Side-chain changes in a nanobody against kinase-associated lipoprotein B

The binder covers a surface of Mammaliicoccus kinase-associated lipoprotein B made of strands, loops and parts of helices, where charged, polar and nonpolar side chains lie close together. The structures and binding effects described here all come from computation, and none has been measured.

Target sequence: MLYQFPHKTGQYVVEIIDEKGEEKLIQVLAVLKHPRQGDIHNPNEVENVFFHERKALSKYEKRYTSPQFLKEYTLELPDYISSLKSALNELEDKMSKRDNAYSKEALKCIQQLKLDYERQYKTNF

Starting nanobody sequence: QVQLVESGGGSVQAGGSLRLSCAASGSKFWILRMGWFRQAPGKEREGVAALNWLEGKTYYADSVKGRFTVSLDNAKNTVYLQMNSLKPEDTALYYCAADEYYGAGHLSAELYDYWGQGTQVTVSA

Predicted starting complex, target first:
Amino acid sequence: MLYQFPHKTGQYVVEIIDEKGEEKLIQVLAVLKHPRQGDIHNPNEVENVFFHERKALSKYEKRYTSPQFLKEYTLELPDYISSLKSALNELEDKMSKRDNAYSKEALKCIQQLKLDYERQYKTNF
Amino acid sequence: QVQLVESGGGSVQAGGSLRLSCAASGSKFWILRMGWFRQAPGKEREGVAALNWLEGKTYYADSVKGRFTVSLDNAKNTVYLQMNSLKPEDTALYYCAADEYYGAGHLSAELYDYWGQGTQVTVSA
């Protein structure tokens, strides 16, 4: 059974692989929405914050979560790398259409992420 | 494409009530936060009320606390704004907005990615 799982402004397709008490142990299978860049506690700010690159969760990365953060996913499971490329491109497109200091910093992070992902997965982004 | 459709606007005399609805459709993401915003002519858009589906928490501008109530119908993917004890100062174009969840800034319009076209509320003295 596949589920949608939101995590730190990203969204993922996951499966439950174990249970511990009331929590579910999930693992990541695909990326639906790439995390936004920068500080999630000070969203859309660049001043007086450390502006972070934020990678998507990796394939098979595992986390415990409460069931309330899991929604059944009934669509086809995409390939992880293809889904990561698509999700990052969608974020890039969104940021490219904005004209502010935040979007400029986010685009710099996205360009660096492409290089990091190319190194990690040995394919073009 | 996410679509947000507002309804329920209209004209009412001071002290009256209106109920706004906002139906969401077309998202491949799990929409986890919805908010109501308003803009009167010549004024900045301001947050009115918001609801986070995961936490079940609601947020209100001070100017509407105790008069307005936001609620959801999960079965219909619809958020409502019940507006009681309306004042002429509440006259504005009311917008529904949606987002994939941020940890802060629930009434900050710049954080919401999807917007409806708005519904007019007019309150006569």

Numbering runs sequentially along each chain and follows no antibody scheme. All changes are in the binder, whose recognition loops are CDR1, CDR2 and CDR3. Each mutant is built from and compared with the working design, the best so far, beginning with the starting nanobody.

1. Problem: Is predicted binding weaker or stronger with arginine in place of Tyr101, methionine in place of Glu110 and valine in place of Tyr114, all in CDR3? Solution: Neither, so the working design stays. Tyr101 and Glu110 only graze the target. Arg101 hydrogen-bonds to the backbone of target Thr9 and His34, and Met110 reaches target Asn44 and Arg98, while position 114 stays out of steady contact. Repulsion between Arg101 and target Arg36 may offset the additions.

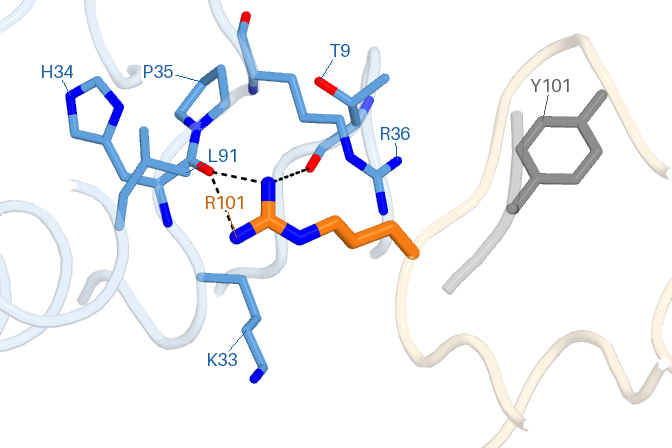
Arginine (orange) in place of Tyr101 (gray), with target Thr9, His34 and Arg36 (blue). Here and below, any dashes link polar atoms that lie close in one sampled model; the text counts only contacts that most of the models share.

2. Problem: Is arginine in place of Asp113 in CDR3 a predicted gain, a loss or neutral for binding? Solution: A large loss. Asp113 forms salt bridges with target Lys33 and Lys94, and the mutant cannot be placed reliably on the target. Reversing the charge probably turns attraction into repulsion.

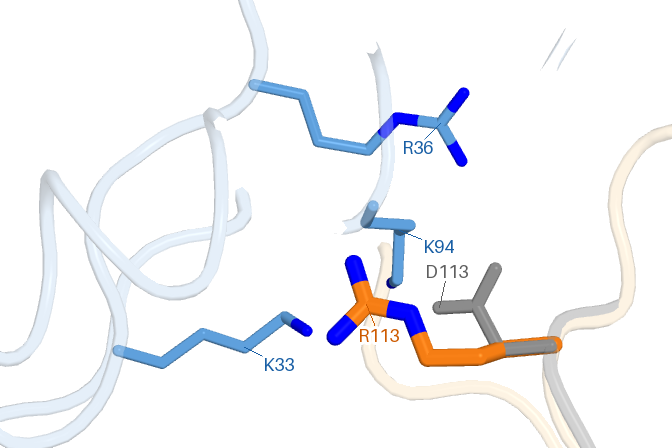
Arginine in place of Asp113, overlaid on the earlier pose, with target Lys33, Arg36 and Lys94.

3. Problem: Do phenylalanine in place of Leu54, tyrosine in place of Leu111 and tryptophan in place of Tyr114 weaken or strengthen the modelled grip? Solution: They weaken it. Leu54 in CDR2 rests on target Phe69, and Leu111 in CDR3 on target Pro43 and Asn44. Larger rings may fit poorly, but the mutant's placement is uncertain and no single change can be blamed.

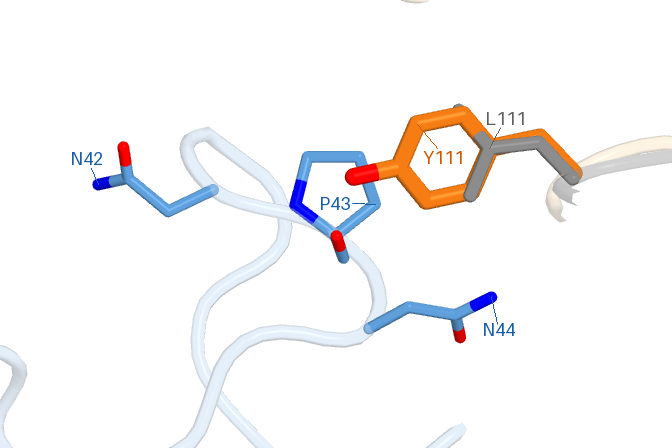
Tyrosine in place of Leu111, overlaid on the earlier pose, with target Asn42, Pro43 and Asn44.

4. Problem: Is predicted binding diminished with asparagine in place of Phe29, tyrosine in place of Trp53 and isoleucine in place of Leu54? Solution: No, it is enhanced, and this mutant becomes the working design. In CDR1, Phe29 lies against target Leu32 and Lys33, whereas Asn29 only skims the surface. In CDR2, position 53 has no lasting contact either way, and Ile54 adds target Gln68 to the Phe69 contact. Binder Tyr102 also meets Phe69. Better packing there may help, though the changes share the credit.

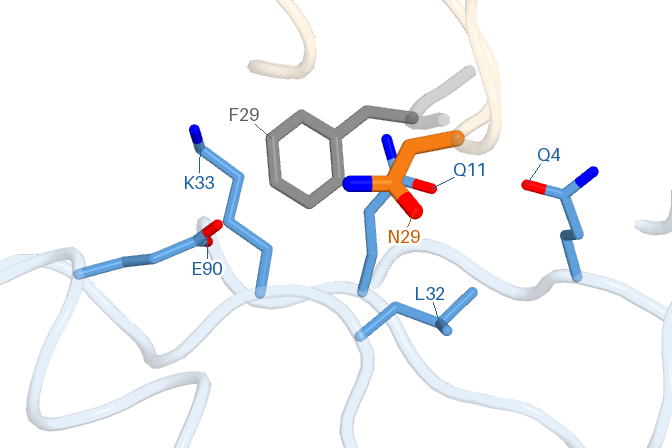
Asparagine in place of Phe29, with target Gln4, Leu32 and Lys33.

5. Problem: Is the nanobody expected to bind better with tyrosine in place of Ile54, tyrosine in place of Glu100 and alanine in place of Tyr101? Solution: No, far worse. In CDR3, Glu100 pairs with target Lys33, and Tyr101 leans on target Thr9 and Arg36. Losing that charge and packing while enlarging residue 54 could explain the result, but no dependable complex emerges to check.

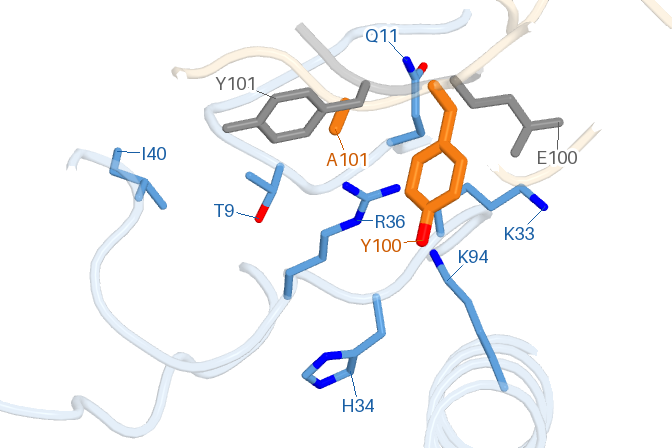
Tyrosine in place of Glu100 and alanine in place of Tyr101, with target Thr9, Lys33 and Arg36.

6. Problem: Does computed binding go down with serine in place of Asn29, tyrosine in place of Trp30 and leucine in place of Asp99? Solution: Yes, steeply. Trp30 in CDR1 covers target Gln4, Pro6, Phe69, Leu70 and Lys71. Tyrosine gives up the packing against Phe69 and Leu70, although it and Ser29 find new hydrogen bonds. In CDR3, uncharged Leu99 cannot keep the salt bridge to target Arg36. Either loss may contribute.

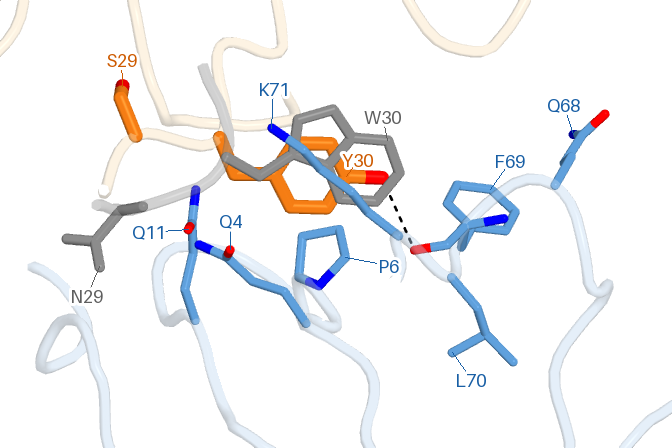
Tyrosine in place of Trp30 and serine in place of Asn29, with target Gln4, Phe69 and Lys71.

7. Problem: Is predicted binding weaker or stronger with phenylalanine in place of Trp30? Solution: Weaker. The smaller ring leaves target Pro6, Phe69, Leu70 and Lys71 for target Leu32 and Lys33, and a backbone hydrogen bond to target Gln4 disappears. This isolated change suggests that tryptophan's broad double ring suits the patch better.

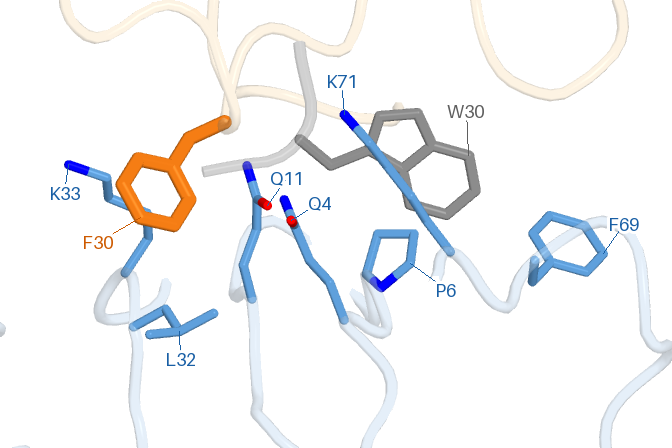
Phenylalanine in place of Trp30, with target Pro6, Leu32, Lys33 and Phe69.

8. Problem: Label the predicted effect as gain, loss or neutral for phenylalanine in place of Trp30, glutamate in place of Asp99 and proline in place of Ala104. Solution: Loss. In CDR3, Glu99 preserves the salt bridge to target Arg36 and Pro104 the contact with target Pro43. Phe30 again shifts toward target Leu32 and Lys33, and is the likely cause given mutant 7.

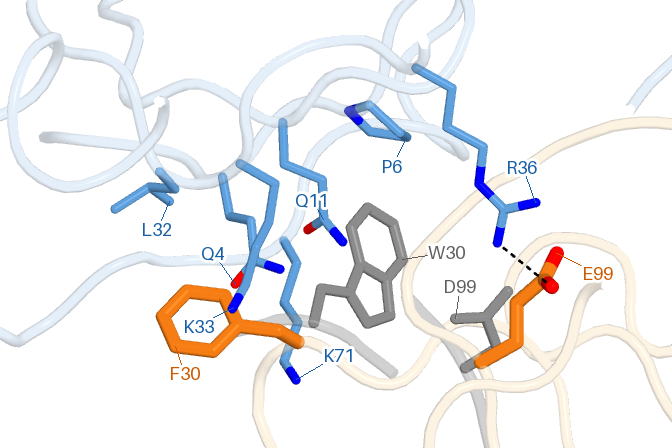
Phenylalanine in place of Trp30 and glutamate in place of Asp99, with target Leu32, Lys33 and Arg36.

9. Problem: Do serine in place of Ile54, glutamine in place of Asp99 and threonine in place of Leu111 weaken or strengthen the modelled grip? Solution: They weaken it greatly. Small polar groups replace the nonpolar ones against target Phe69 and Pro43, and the charge facing target Arg36 is removed. All are plausible costs, but the mutant has no trustworthy structure to tell them apart.

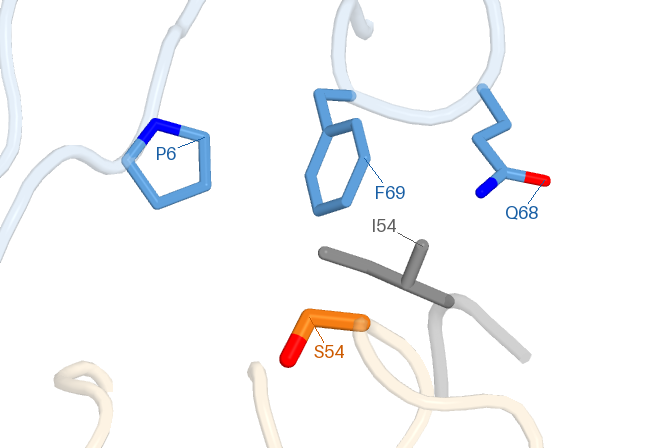
Serine in place of Ile54, overlaid on the earlier pose, with target Pro6, Gln68 and Phe69.

10. Problem: Is predicted binding diminished with glutamate in place of Tyr101? Solution: No, it is enhanced, and Glu101 joins the working design. Tyrosine simply lies against target Thr9 and Arg36. Glutamate keeps the Thr9 contact and forms salt bridges with target Lys33 and Arg36, so its charge appears to suit this basic patch, even though binder Asp99 loses its own bridge to Arg36. Binder Lys28 also pairs with target Glu90.

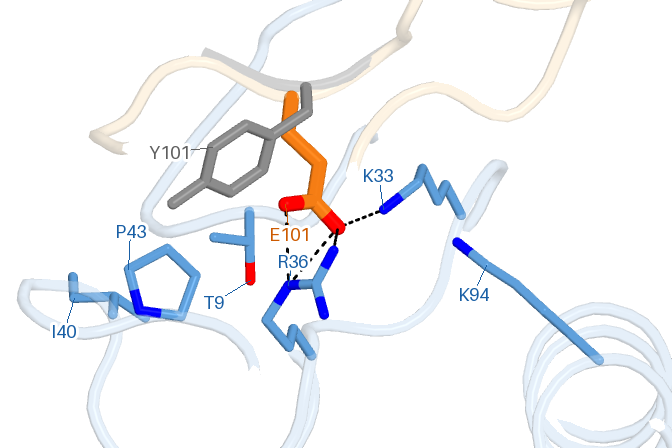
Glutamate in place of Tyr101, with target Thr9, Lys33 and Arg36.

11. Problem: Is the nanobody expected to bind better with phenylalanine in place of Asn29? Solution: No, far worse. Where asparagine makes only glancing contact, the restored ring presses on target Leu32 and Lys33, and binder Glu101 loses its bridge to Lys33. The ring may interfere with that pairing, so extra packing need not be a benefit.

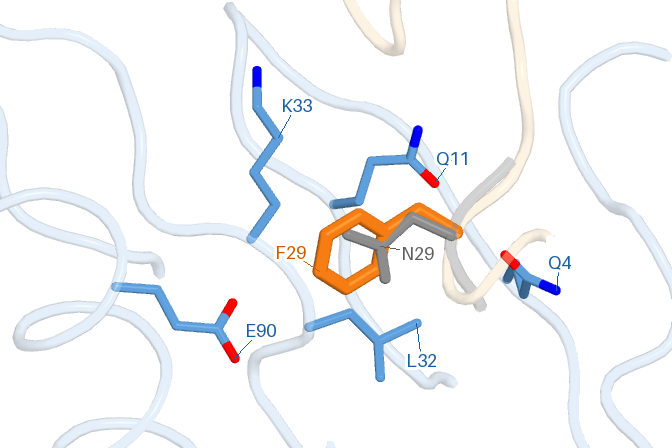
Phenylalanine in place of Asn29, with target Gln4, Leu32 and Lys33.

12. Problem: Does computed binding go down with phenylalanine in place of Trp30, tryptophan in place of Tyr102 and serine in place of Gly103? Solution: Yes, sharply. Phe30 lacks tryptophan's contacts with target Phe69 and Leu70. In CDR3, residue 102 also leaves Phe69, moving to target Lys8, Ile40 and His41, while Ser103 gains contacts with target Ile40 and Pro43. Uncovering Phe69 may outweigh these additions, though the effects cannot be separated.

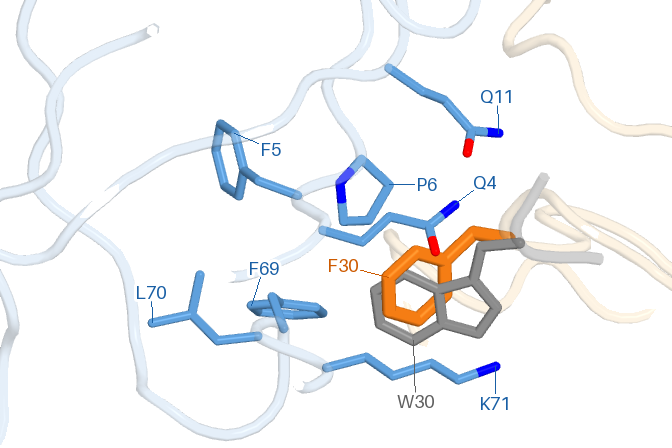
Phenylalanine in place of Trp30, with target Pro6, Phe69 and Leu70.

13. Problem: Is predicted binding weaker or stronger with aspartate in place of Glu100? Solution: Neither, and Glu100 stays. The shorter acid retains the backbone hydrogen bond to target Gln11 and the packing against target Lys33, adding a salt bridge to that lysine without clear benefit. Either length seems acceptable.

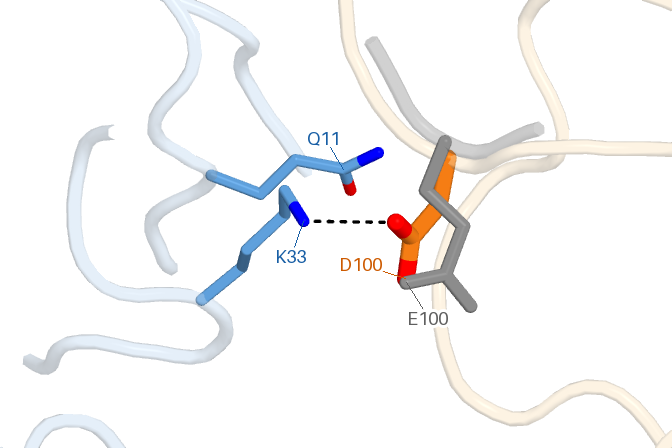
Aspartate in place of Glu100, with target Gln11 and Lys33.

14. Problem: Label the predicted effect as gain, loss or neutral for leucine in place of Ile54, serine in place of Ala104 and phenylalanine in place of Leu111. Solution: Gain, and all three enter the working design. Residue 54 keeps target Phe69 and trades Gln68 for Pro6, His7 and Lys8. Residue 104 exchanges packing against target Pro43 for a hydrogen bond to the backbone of target Ile40. Residue 111 moves from target Pro43 and Asn44 to target Arg36 and Tyr102, both reasonable partners for an aromatic ring. Any of these may help, although binder Lys28 and Glu101 lose their respective bridges to target Glu90 and Lys33.

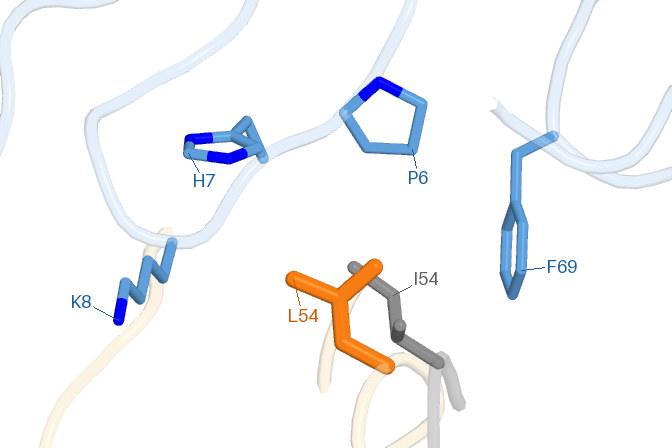
Leucine in place of Ile54, with the old binder overlaid on the new pose beside target Pro6, His7, Lys8 and Phe69.

15. Problem: Does tyrosine in place of Ser104 weaken or strengthen the modelled grip? Solution: Neither, so serine remains. The hydrogen bond to target Ile40 gives way to packing against target Asp39, Ile40 and Pro43, apparently an even trade.

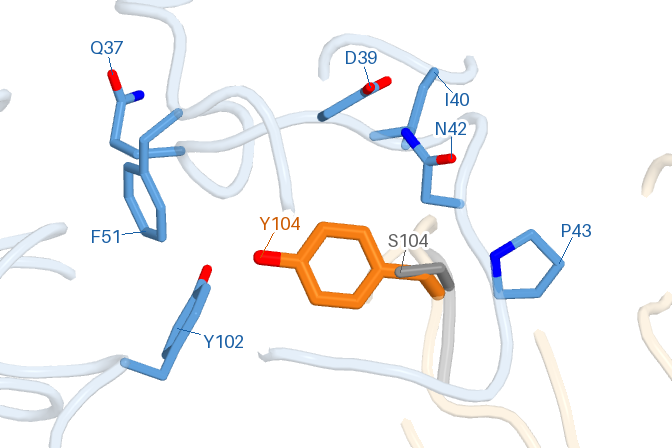
Tyrosine in place of Ser104, with target Asp39, Ile40 and Pro43.

16. Problem: Is predicted binding diminished with threonine in place of Ser104? Solution: No, it is about level, and serine is kept. Threonine's hydroxyl preserves the bond to the backbone of target Ile40. Added packing against target Ile40, His41 and Pro43 brings no clear advantage, suggesting a tolerant position.

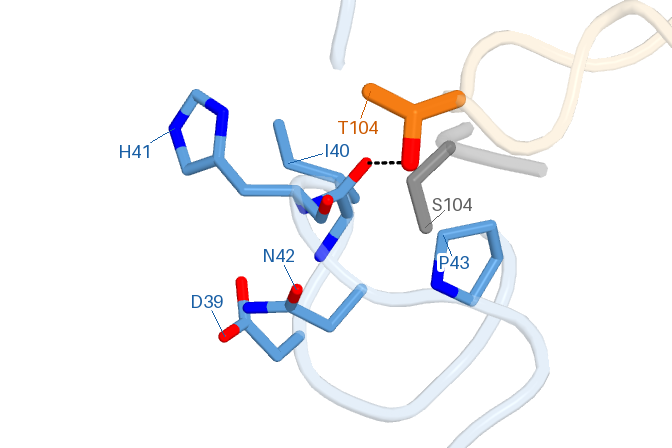
Threonine in place of Ser104, with target Ile40, His41 and Pro43.

17. Problem: Is the nanobody expected to bind better with serine in place of Gly103? Solution: No, worse. Glycine brushes target Arg36, serine brushes target Thr9 and Ile40, and binder Glu101 even regains its bridge to target Lys33. The contacts do not explain the loss; perhaps CDR3 needs glycine's backbone freedom.

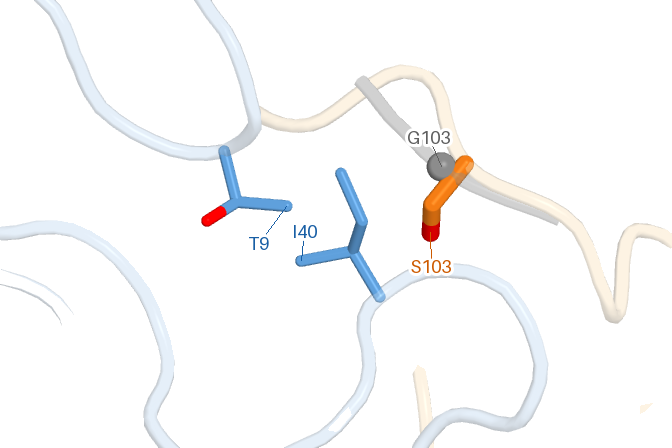
Serine in place of Gly103, with the old binder overlaid on the new pose beside target Thr9 and Ile40.

18. Problem: Does computed binding go down with glutamate in place of Lys28, phenylalanine in place of Trp30 and aspartate in place of Glu100? Solution: Yes, by a lot. Phe30 keeps most of the packing but lacks the ring NH that lets tryptophan bond to the backbone of target Gln4. Asp100 keeps glutamate's contacts. In CDR1, residue 28 turns a faint contact with Gln4 into a backbone hydrogen bond but reverses its charge. Mutants 7 and 13 implicate Phe30 more than Asp100, leaving the share of Glu28 unknown.

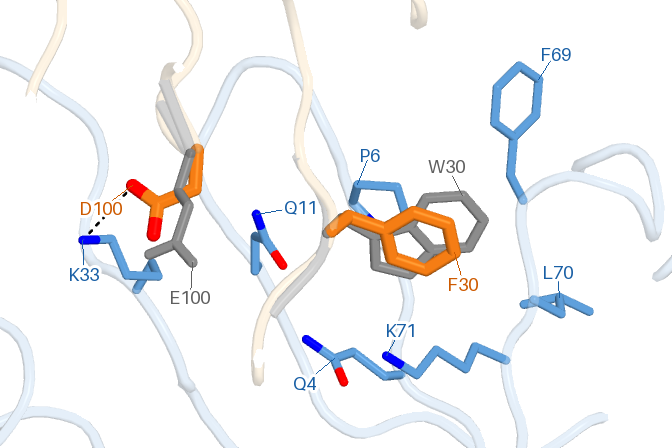
Phenylalanine in place of Trp30 and aspartate in place of Glu100, with target Gln4, Gln11 and Lys33.

The best design overall is mutant 14, predicted to bind far better than the start. It differs by Asn29, Tyr53, Glu101, Ser104 and Phe111, with position 54 back at its original leucine.

Final sequence: QVQLVESGGGSVQAGGSLRLSCAASGSKNWILRMGWFRQAPGKEREGVAALNYLEGKTYYADSVKGRFTVSLDNAKNTVYLQMNSLKPEDTALYYCAADEEYGSGHLSAEFYDYWGQGTQVTVSA

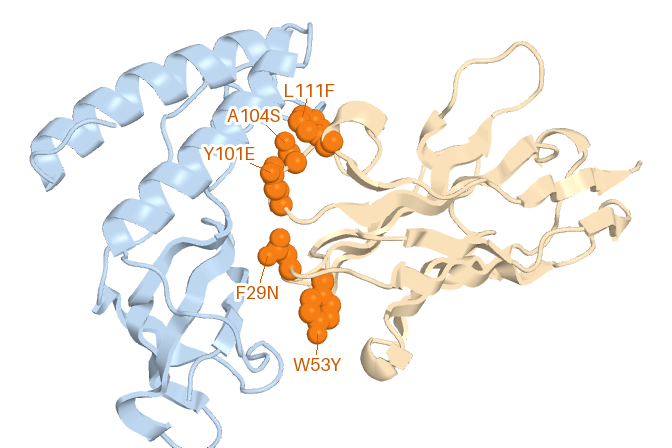
The final complex, with the target pale blue, the binder pale orange and side chains that differ from the start as orange spheres.

The predictions favor a binder that combines nonpolar packing with an acidic CDR3. Tryptophan at 30 and an aliphatic residue such as leucine at 54 cover the region around target Pro6 and Phe69. Acids at binder positions 99, 100, 101 and 113 complement target Lys33, Arg36, Lys94 and Arg98, with the clearest evidence for Glu101 and Asp113; either acid serves at 100.

They also favor asparagine at 29 and glycine at 103, while 104 accepts serine, threonine or tyrosine. Tyr53 and Phe111 belong to the best binder, though neither is tested alone. The choices to avoid, on these predictions, are a smaller ring at 30, phenylalanine at 29, serine at 103 and a positive charge at 113, along with combinations that strip the acid from 99 or 100.